Q: The target is a penicillin-binding protein from Bacillota. The patch to be covered is crowded with lysine and arginine, yet it also shows tyrosine, phenylalanine, valine and proline. A binder has to answer positive charge and greasy surface at once. Here are the two chains at the start.

Target: MRFYDSEIKVLEVLWEHGELTAGQIAEILGKEDGWKRTTAYTVVQKCVDKGYIERKKPKFTCKALITKEEAQMSSVSEQIEKSYPSKIAFFKAYLNKDNLTNDEIKGLFQVIDDLKK

Starting binder: NRLEKKADKYEEQKFNLIAQAAKAQQEGDNERLKKIEKKIKKTRKKTIKLRKEMKHEYKHHAKSKEEKKLYASLIEAAENAIKDMKLVLEEINQ

Modelled complex:
């Protein structure tokens, strides 16, 4: 799942401010980033259509359905899938002594041990 | 509830029209933008009329705490929508 920069800006407003109407989002993005109100509505519409945001009745407040951590991980996962035939192929290419310190390798052992639990 | 269904309808019309205005602006399609502007004005007038109906129901017919809370929320949403459309119309004409 790939996020456009504009979609991330809308999500960032919701992550910081909590639930807001589309008009309130547009006000913030207009003030802070110079966005036209029409642009803000288009991006909110895209976010709703993609399932990143829920507009809740009766006030139509927007709630982010994607956390910041989820958006970051999804973006990384998409890049991996685009560039590599499998997750293991990516790990083989990235996780080696040329890219990692001994301390980082030790940390990976702990991560794998935690997954075994 | 009939007024809640109208509110949903007009809110979706507002939302879609404002997003369509952005596309018309990007494409330089001034003829389409003028048509969208007229539709936003019409939707705003309908929403103002709906707000009056909601205030009437709130004052004269809402009896329970739940009914009063619903109409208060619907009125607030209508007021926000009326403001949103005013601001968008001003922006389009800049």
């Amino acid at each position: 799942m790939r996020f456009y920069d504009s979609e991330i800006k809308v999500l960032e407003v919701l992550w910081e401010h909590g639930e807001l109407t589309a008009g309130q989002i547009a006000e913030i993005l207009g003030k802070e980033d110079g966005w036209k109100r029409t642009t803000a509505y288009t991006v909110v519409q895209k976010c709703v259509d993609k399932g990143y945001i829920e507009r809740k009745k009766p006030k139509f407040t927007c709630k982010a359905l994607i956390t910041k951590e989820e958006a970051q991980m999804s973006s990384v996962s998409e890049q991996i899938e685009k560039s590599y035939p499998s997750k293991i192929a990516f790990f083989k290419a990235y996780l080696n002594k040329d890219n990692l310190t001994n301390d980082e390798i030790k940390g990976l052992f702990q991560v794998i041990d935690d997954l075994k639990k | 509830n009939r007024l809640e269904k109208k509110a949903d309808k007009y809110e979706e019309q507002k939302f879609n029209l404002i997003a369509q205005a952005a596309k018309a602006q990007q494409e330089g399609d001034n003829e389409r933008l003028k048509k969208i502007e007229k539709k936003i004005k019409k939707t705003r007038k309908k929403t103002i009329k709906l707000r009056k109906e909601m205030k009437h129901e709130y004052k004269h017919h809402a009896k329970s705490k739940e009914e009063k809370k619903l109409y208060a929320s619907l009125i607030e949403a209508a007021e926000n929508a009326i403001k949103d459309m005013k601001l968008v119309l001003e922006e389009i004409n800049q």

How does the starting binder meet that patch, and what kind of evidence is there?

A: It uses two helices. On helix 1, the binder's Asp8, Glu11 and Glu12 face target Lys57 and Arg55, while Phe15 and Ile18 lie against target Tyr41. On helix 3, Ser73 and Glu76 sit by target Pro58 and Lys59, and Asp84, Leu87, Val88 and Glu91 line up along target Tyr41, Arg37 and Lys36. All of this, structures and outcomes alike, is computed from predicted models of the interface; nothing here is measured.

Q: Take the binder's Glu91, on helix 3. It rests against target Lys36 and Arg37, and its side chain hydrogen-bonds to the backbone of Arg37 and Thr38. Lys14, on helix 1, only grazes target Tyr41. Assume p.Lys14Glu and p.Glu91Gln are introduced together. Is binding predicted to drop?

A: Yes, it is predicted to drop, so the parent stays as it was. Gln91 keeps its place beside Lys36 and Arg37 but loses the hydrogen bond to the Thr38 backbone. Glu14 still only grazes Tyr41. A likely factor is that glutamine is neutral, and so answers these basic residues less well than glutamate.

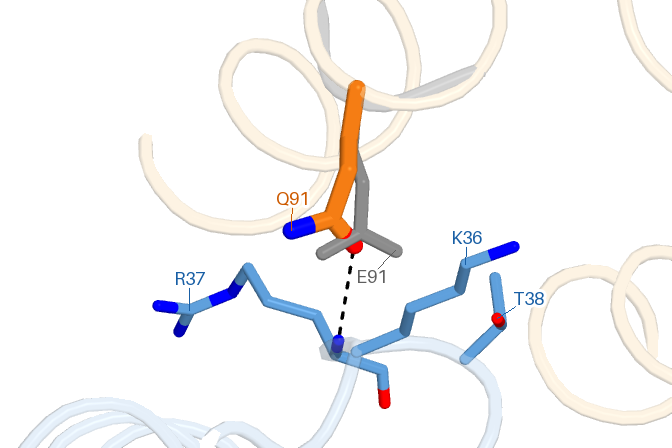
p.Glu91Gln in close-up, with the old side chain gray, the new one orange, and target Lys36, Arg37 and Thr38 blue. The close-ups each come from a single predicted structure, whose polar contacts are dashed; the description keeps to bonds found in a majority of the models.

Q: Now p.Glu12Met with p.Glu91Tyr. Glu12, on helix 1, forms a salt bridge with target Arg55; Glu91 has the contacts just described. Pick the right word for this variant's predicted binding: stronger or weaker?

A: Weaker, so the parent is kept. Met12 moves onto target Phe60, and Arg55 loses its salt bridges to both Glu12 and the neighboring Glu11. Tyr91 lies against Lys36 and Thr38 without the old hydrogen bonds. Both changes remove an acid that faces basic residues, which probably hurts, though the pair can't be split.

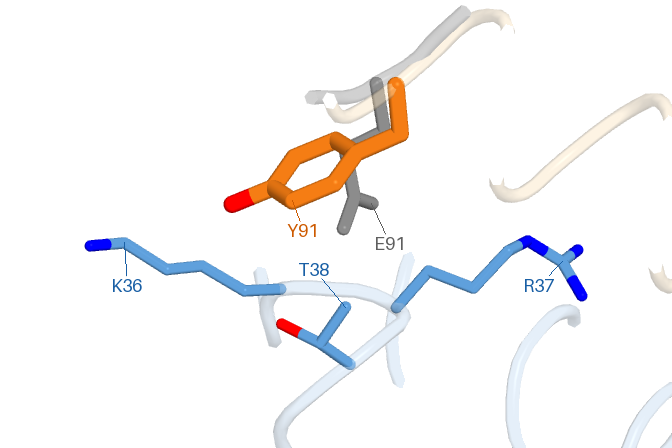
p.Glu91Tyr beside target Lys36, Arg37 and Thr38.

Q: Phe15 sits mid-helix 1, against target Tyr41, Val44, Gln45 and Arg55. Ala21, further along, just grazes Thr38. Would p.Phe15Glu plus p.Ala21Asn strengthen the predicted grip?

A: No, the model has it weakening, and the parent is unchanged. Glu15 does form a salt bridge with Arg55, but its contacts with Tyr41, Val44 and Gln45 go, as do the Arg55 salt bridges of Glu11 and Glu12. Asn21 grazes Thr38 much as alanine did. Perhaps a charged side chain fits poorly where a greasy one had been.

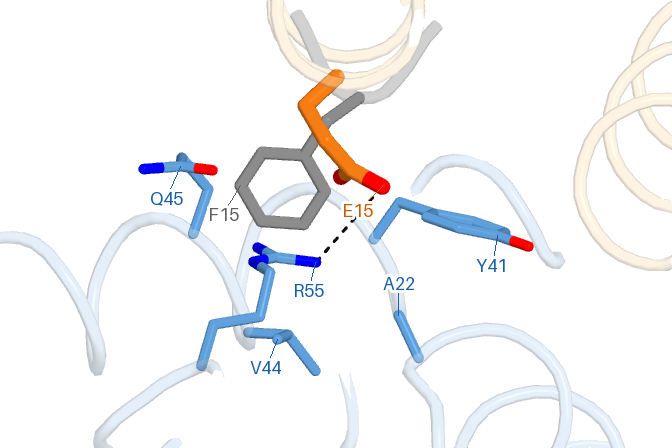
p.Phe15Glu near target Ala22, Tyr41, Val44, Gln45 and Arg55.

Q: Ile18, one turn on from Phe15, lies against target Thr38 and Tyr41, and Ser73, on helix 3, against Pro58 and Lys59. Say we engineer in p.Ile18Tyr and p.Ser73Trp. Gain, loss, or no real change in predicted binding?

A: No real change, so neither is carried forward. Both new aromatics touch the same target residues as before. Leu70 and Leu74 now reach Pro58, and Ala77 reaches Phe60, while polar links to Arg55, Gln45 and Thr42 disappear. The added greasy contact may roughly offset the polar losses.

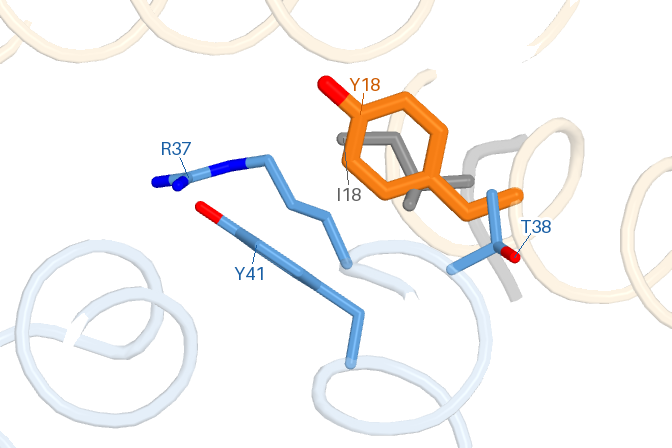
p.Ile18Tyr beside target Arg37, Thr38 and Tyr41.

Q: Back to Phe15, with its broad contacts, but now removing the side chain: p.Phe15Gly. It comes with p.Asp84Glu on helix 3, where Asp84 hydrogen-bonds to target Tyr41. Would the binder be expected to bind better or worse?

A: Neither; it should be similar, and the parent stays. Gly15 has no lasting contact, and the Arg55 salt bridges are gone. Glu84, however, hydrogen-bonds to the backbone of target Gly23 and lies against Gly23 and Tyr41, and Ala77 picks up Lys59 and Phe60. The longer acid's extra reach may help compensate, but the pairing leaves that open.

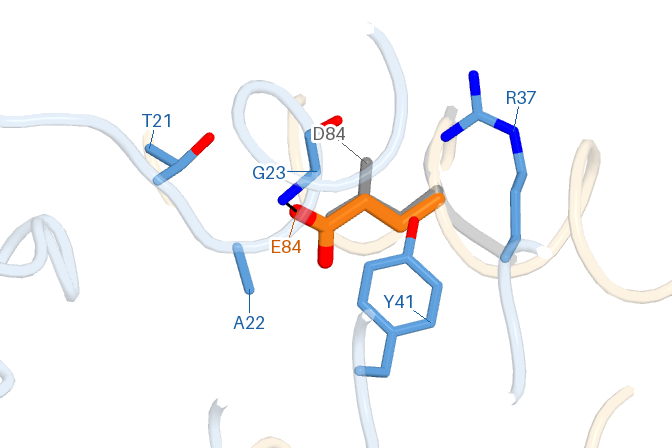
p.Asp84Glu near target Thr21, Ala22, Gly23, Arg37 and Tyr41.

Q: Glu76, on helix 3, pairs with target Lys59 through a salt bridge. Estimate whether p.Glu76Gln with p.Glu91Ser improves, impairs or maintains binding.

A: The prediction is that it impairs binding, so the parent holds. Neither Gln76 nor Ser91 keeps a steady contact with the target. Two acids facing basic residues have been lost at once, which is the likely reason, though not a way to apportion blame.

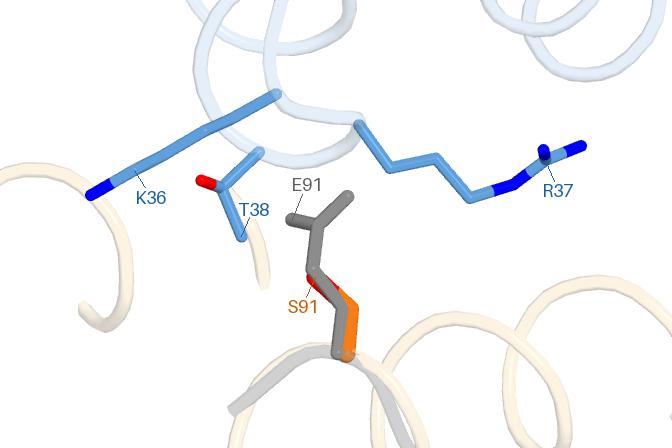
p.Glu91Ser beside target Lys36, Arg37 and Thr38.

Q: Assume p.Ile18Gln and p.Asp84His are introduced. Ile18 touches Thr38 and Tyr41; Asp84 hydrogen-bonds to Tyr41. Is binding predicted to drop?

A: Yes, and by a large margin; the parent stays. Gln18 keeps Tyr41 but loses Thr38. His84 gives up the Tyr41 hydrogen bond and rests against Gly23 instead. One plausible cause is the loss of an acid close to target Arg37, but the polar swap at 18 could contribute as well.

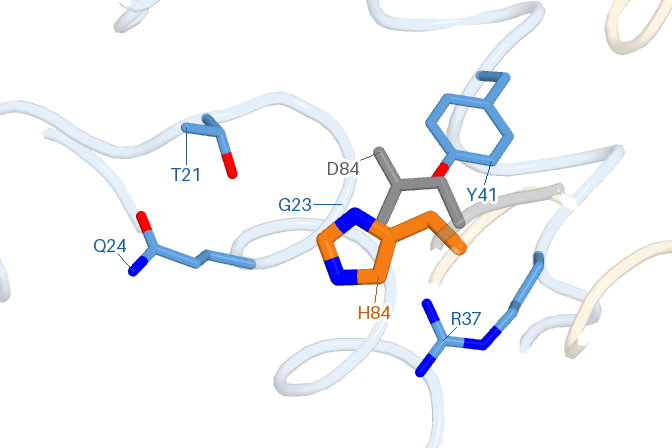
p.Asp84His near target Thr21, Gly23, Gln24, Arg37 and Tyr41.

Q: What about a gentler pair, p.Glu76Asp and p.Glu91Gln? Glu76 has its salt bridge to Lys59, and Glu91 its contacts with Lys36, Arg37 and Thr38. Is the variant's predicted binding stronger or weaker?

A: Weaker, so the parent is retained. Asp76 keeps the salt bridge, and Gln91 still hydrogen-bonds to the Arg37 backbone and to Thr38. Asp84 even gains a salt bridge with Arg37, while Ala19's backbone loses its hydrogen bond to Thr42. These contacts don't fully explain the result; the missing charge at 91 is one candidate.

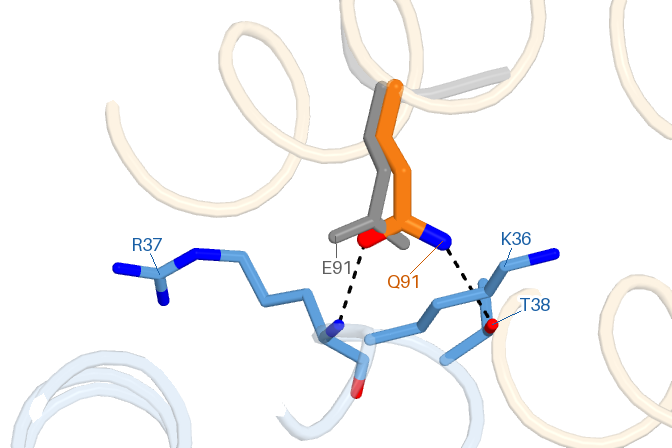
p.Glu91Gln, from the pair with p.Glu76Asp, beside target Lys36, Arg37 and Thr38.

Q: Would p.Glu12Met and p.Asp84Leu strengthen the predicted grip? Glu12 pairs with Arg55, and Asp84 hydrogen-bonds to Tyr41.

A: No, it is predicted to be far weaker, and the parent remains. Met12 only skims Arg55. Leu84 lies against Tyr41 but can't hydrogen-bond through its side chain. Leu70 and Leu74 gain Pro58, evidently not enough to compensate. Replacing an acid near Arg37 with a greasy residue is a likely contributor.

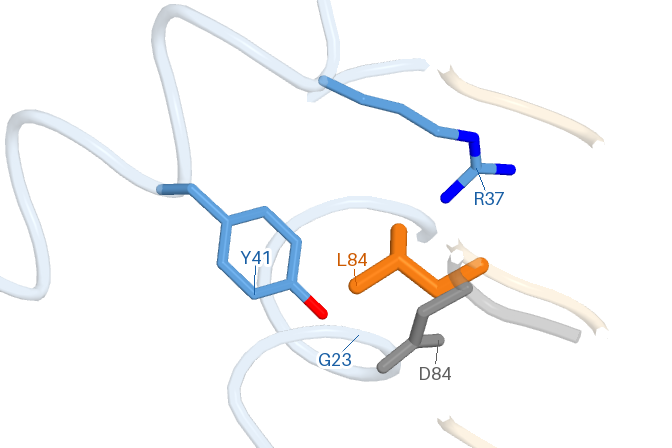
p.Asp84Leu near target Gly23, Arg37 and Tyr41.

Q: Say we engineer in p.Lys14Leu and p.Asp84Ile. Lys14 merely grazes Tyr41, and Asp84 hydrogen-bonds to it. Predicted gain, loss, or no real change?

A: A large loss, so the parent is untouched. Ile84 rests against Gly23 and Tyr41, and Leu14 touches nothing steadily. New contacts with Pro58 and Lys59 appear, while polar links to Arg55, Gln45 and Thr42 vanish. As with leucine, the missing acid at 84 probably matters, though Leu14 came along too.

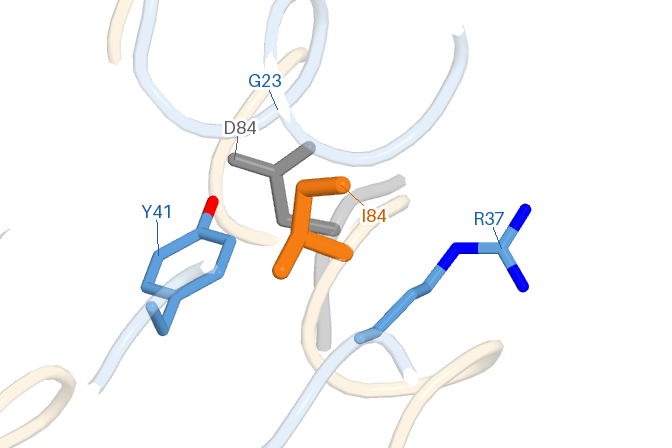
p.Asp84Ile near target Gly23, Arg37 and Tyr41.

Q: Keep position 84 polar, then: p.Asp84Ser, with p.Glu76Lys. Asp84 holds Tyr41 by a hydrogen bond, and Glu76 holds Lys59 by a salt bridge. Is the binder predicted to bind better or worse after this?

A: Worse, so nothing is carried forward. Ser84 keeps the hydrogen bond to Tyr41, but Lys76 loses contact with Lys59. Asn16 and Ala19 also lose their hydrogen bonds to Gln45 and Thr42. Two like charges repel, so a lysine facing Lys59 is a reasonable suspect.

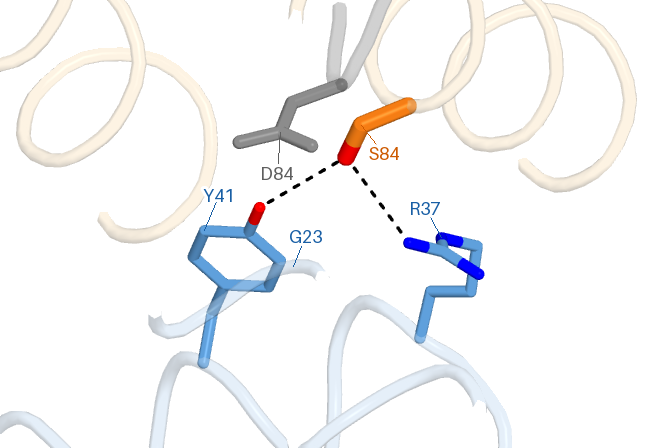
p.Asp84Ser near target Gly23, Arg37 and Tyr41.

Q: Glu11, on helix 1, has a salt bridge with Arg55 and lies against Phe60; Ile18 touches Thr38 and Tyr41. Estimate whether p.Glu11Asp with p.Ile18Thr improves, impairs or maintains binding.

A: It likely impairs it, by this prediction, and the parent stands. Yet Asp11 and Thr18 keep the contacts of the residues they replace, and Asp84 gains a salt bridge with Arg37. The contact picture doesn't account for the loss. Threonine is smaller and less greasy than isoleucine, which may be part of it.

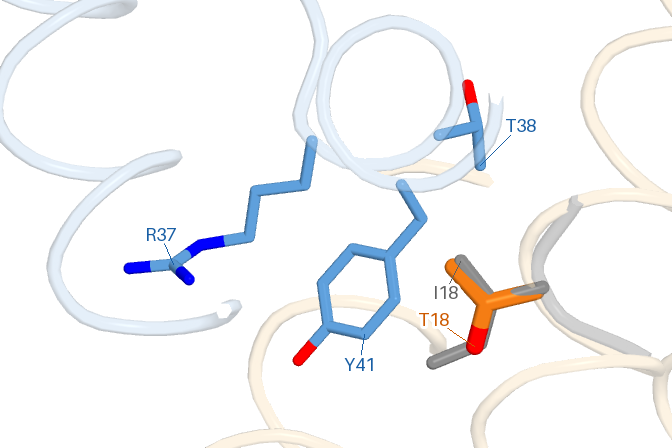
p.Ile18Thr beside target Arg37, Thr38 and Tyr41.

Q: Asn16, on helix 1, hydrogen-bonds to target Gln45, and Ser73, on helix 3, rests against Pro58 and Lys59. Assume p.Asn16Lys and p.Ser73Asp are introduced. Is binding predicted to drop?

A: No, it is predicted to rise. Both changes are carried forward, and this variant becomes the parent. Asp73 stays against Pro58 and Lys59, Leu70 and Leu74 join it at Pro58, and Phe15 reaches Ala22. Lys16 has no steady contact, and the salt bridges to Arg55 are lost. An acid beside Lys59 is a sensible charge match, but Lys16's share is unknown.

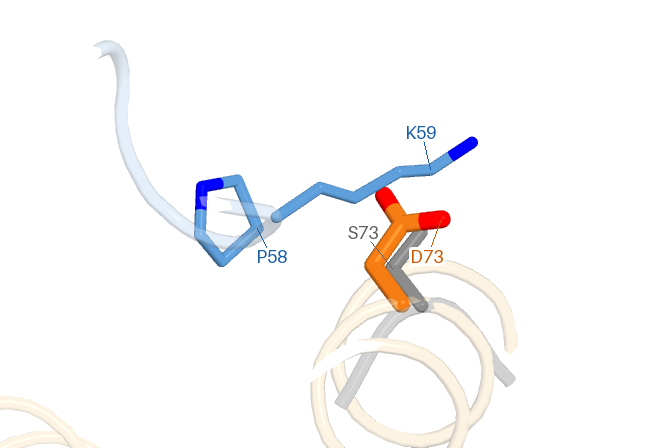
p.Ser73Asp beside target Pro58 and Lys59.

Q: On this new parent, Ala22, near the end of helix 1, grazes Thr38 and Thr42, and Glu91 keeps its contacts with Lys36, Arg37 and Thr38. With p.Ala22Pro and p.Glu91Val, is predicted binding stronger or weaker?

A: Weaker, so the parent keeps Ala22 and Glu91. Pro22 settles against Thr38, and Val91 touches only Lys36. Asp84 gains a salt bridge with Arg37, and Ala19's backbone regains its hydrogen bond to Thr42. Valine's side chain can neither hydrogen-bond nor pair with a charge, a likely cost at 91, though the proline may also matter.

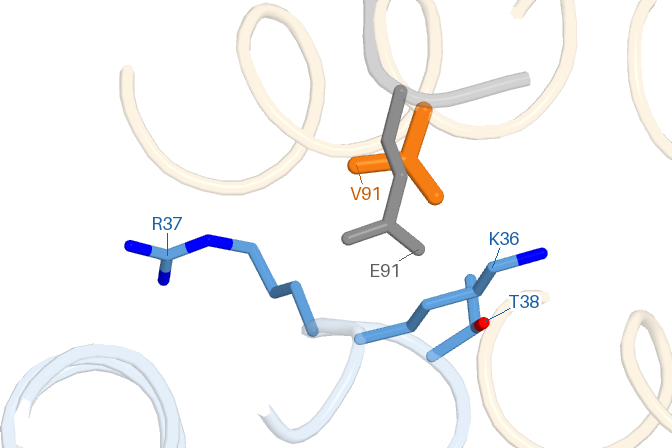
p.Glu91Val beside target Lys36, Arg37 and Thr38.

Q: Asp8, near the start of helix 1, makes a salt bridge with Lys57. Would p.Asp8Tyr, with p.Ala22Gly, strengthen the predicted grip?

A: Yes, the prediction is a stronger grip, and both changes enter the parent. Tyr8 gives up the salt bridge but spreads over Lys57, Pro58 and Phe60, while Gly22 still just grazes Thr38 and Thr42. Glu11 and Glu12 pair with Arg55 again, though Leu70 and Leu74 leave Pro58. A broad aromatic ring suits a patch holding proline and phenylalanine, which may explain the gain; Gly22 isn't separated from it.

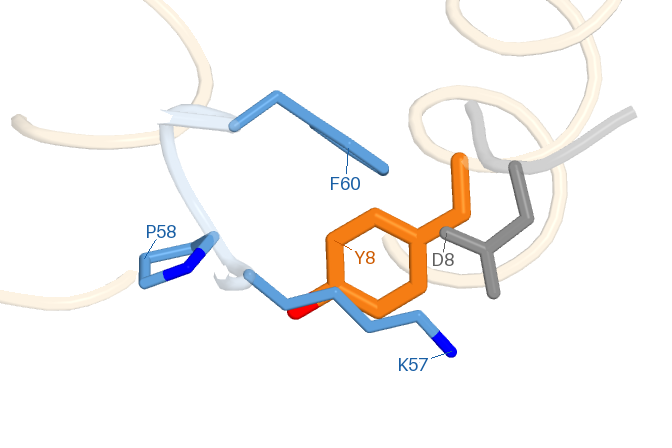
p.Asp8Tyr beside target Lys57, Pro58 and Phe60.

Q: In this parent, Phe15 touches Ala22, Tyr41, Val44, Gln45 and Arg55 of the target, and Leu87, on helix 3, lies against Arg37. Say we engineer in p.Phe15Tyr and p.Leu87Ala. Predicted gain, loss, or no real change?

A: Loss, so the parent is kept. Tyr15 holds Tyr41 and Arg55 and adds Phe60, but leaves Ala22, Val44 and Gln45. Ala87 still meets Arg37, with a smaller side chain. Tyrosine's added hydroxyl may be less at home among greasy neighbors, but the trimmed residue 87 could be equally responsible.

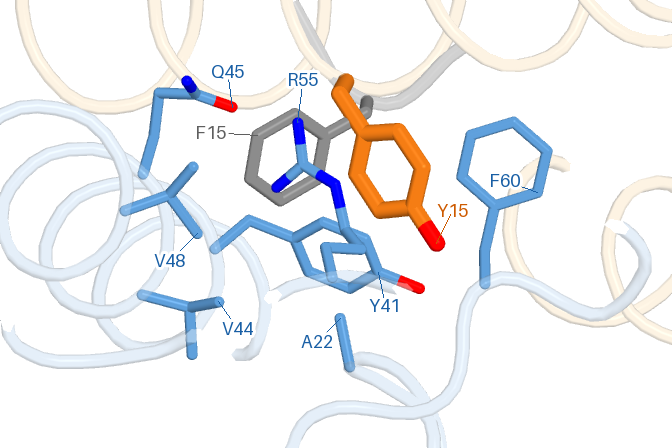
p.Phe15Tyr near target Ala22, Tyr41, Val44, Gln45, Val48, Arg55 and Phe60.

Q: Glu12 now pairs with Arg55 and also rests on Phe60, while Lys14 grazes Tyr41. After p.Glu12Gln and p.Lys14Ala, would the binder be predicted to bind better or worse?

A: Neither; it should be similar, so the parent doesn't change. Gln12 keeps Phe60 but loses the salt bridge, and Ala14 makes no steady contact. Asp84 gains a salt bridge with Arg37. Glu11 still pairs with Arg55, which may be why losing the charge at 12 is tolerated.

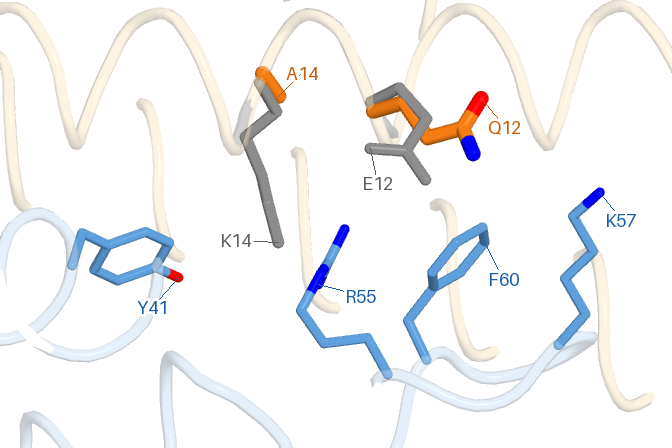
p.Glu12Gln and p.Lys14Ala near target Tyr41, Arg55, Lys57 and Phe60.

Q: Then test Glu11 itself, which pairs with Arg55 and lies against Phe60. Estimate whether p.Glu11Arg with p.Glu91Asn improves, impairs or maintains binding. Glu91 still holds Lys36, Arg37 and Thr38.

A: It likely impairs it, according to the prediction, and the parent stays. Arg11 keeps Phe60 but not the salt bridge, and Asn91 has no steady contact left. Asp84 gains a salt bridge with Arg37. An arginine facing Arg55 sets like charges against each other, a probable cost alongside the loss at 91.

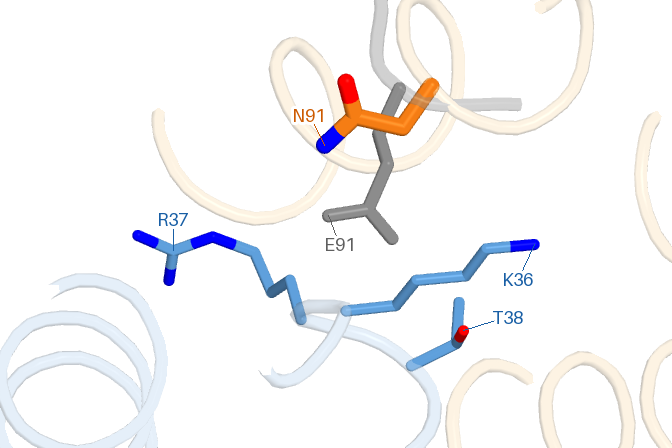
p.Glu91Asn beside target Lys36, Arg37 and Thr38.

Q: Finally for position 91, assume p.Glu91Gln returns on this parent, with p.Lys14Met. Glu91 has its usual contacts, and Lys14 grazes Tyr41. Is binding predicted to drop?

A: No, it is predicted to stay level, so the parent is unchanged. Gln91 keeps Arg37, including the hydrogen bond to its backbone, but loses Lys36 and Thr38. Met14 grazes Tyr41 as lysine did. Asp84's new salt bridge with Arg37 may make up for the charge missing at 91.

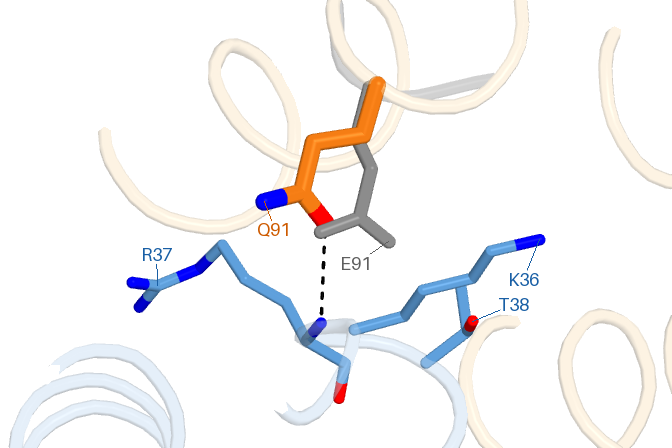
p.Glu91Gln, from the pair with p.Lys14Met, beside target Lys36, Arg37 and Thr38.

Q: Which design does that leave as the best?

A: The parent carrying p.Asp8Tyr, p.Asn16Lys, p.Ala22Gly and p.Ser73Asp, which is predicted to bind better than the start. In its final model, Asp73 also forms a salt bridge with Lys59.

Final binder: NRLEKKAYKYEEQKFKLIAQAGKAQQEGDNERLKKIEKKIKKTRKKTIKLRKEMKHEYKHHAKSKEEKKLYADLIEAAENAIKDMKLVLEEINQ

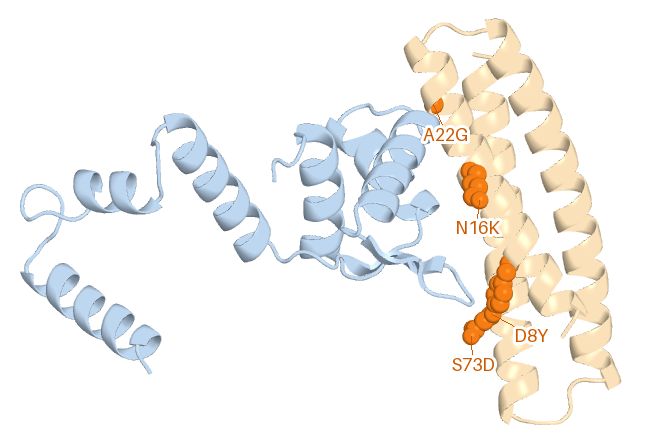
The whole final complex, with the target pale blue, the binder pale orange, and the side chains that differ from the start as orange spheres.

Q: So what does this target want from a binder?

A: The predictions favor acids facing its basic residues. On helix 3, that means Asp73 and Glu76 near Lys59, Asp84 near Tyr41 and Arg37, and Glu91 by Lys36 and Arg37. Position 84 gives the sharpest warning: histidine, leucine and isoleucine all appear in pairs with large predicted losses, serine in a plainer one, while glutamate holds level. At 91, tyrosine, serine, valine and asparagine all come with losses; glutamine does so twice, then holds level once.

On helix 1, Glu11 is the acid to keep for Arg55, while Glu12 looks more replaceable: glutamine is tolerated, but methionine appears only in losing pairs. Position 8 seems to suit a broad aromatic that covers Lys57, Pro58 and Phe60. Position 18 favors a greasy or aromatic side chain over glutamine or threonine. Phenylalanine is a sound choice at 15, but not a proven necessity, since glycine there holds level alongside Glu84.

What to avoid is a positive charge facing Lys59 or Arg55, or a greasy residue in place of Asp84. All the changes were made in pairs, so each lesson about a single position is a lead rather than a proof, and whether any of these designs really binds is still unknown.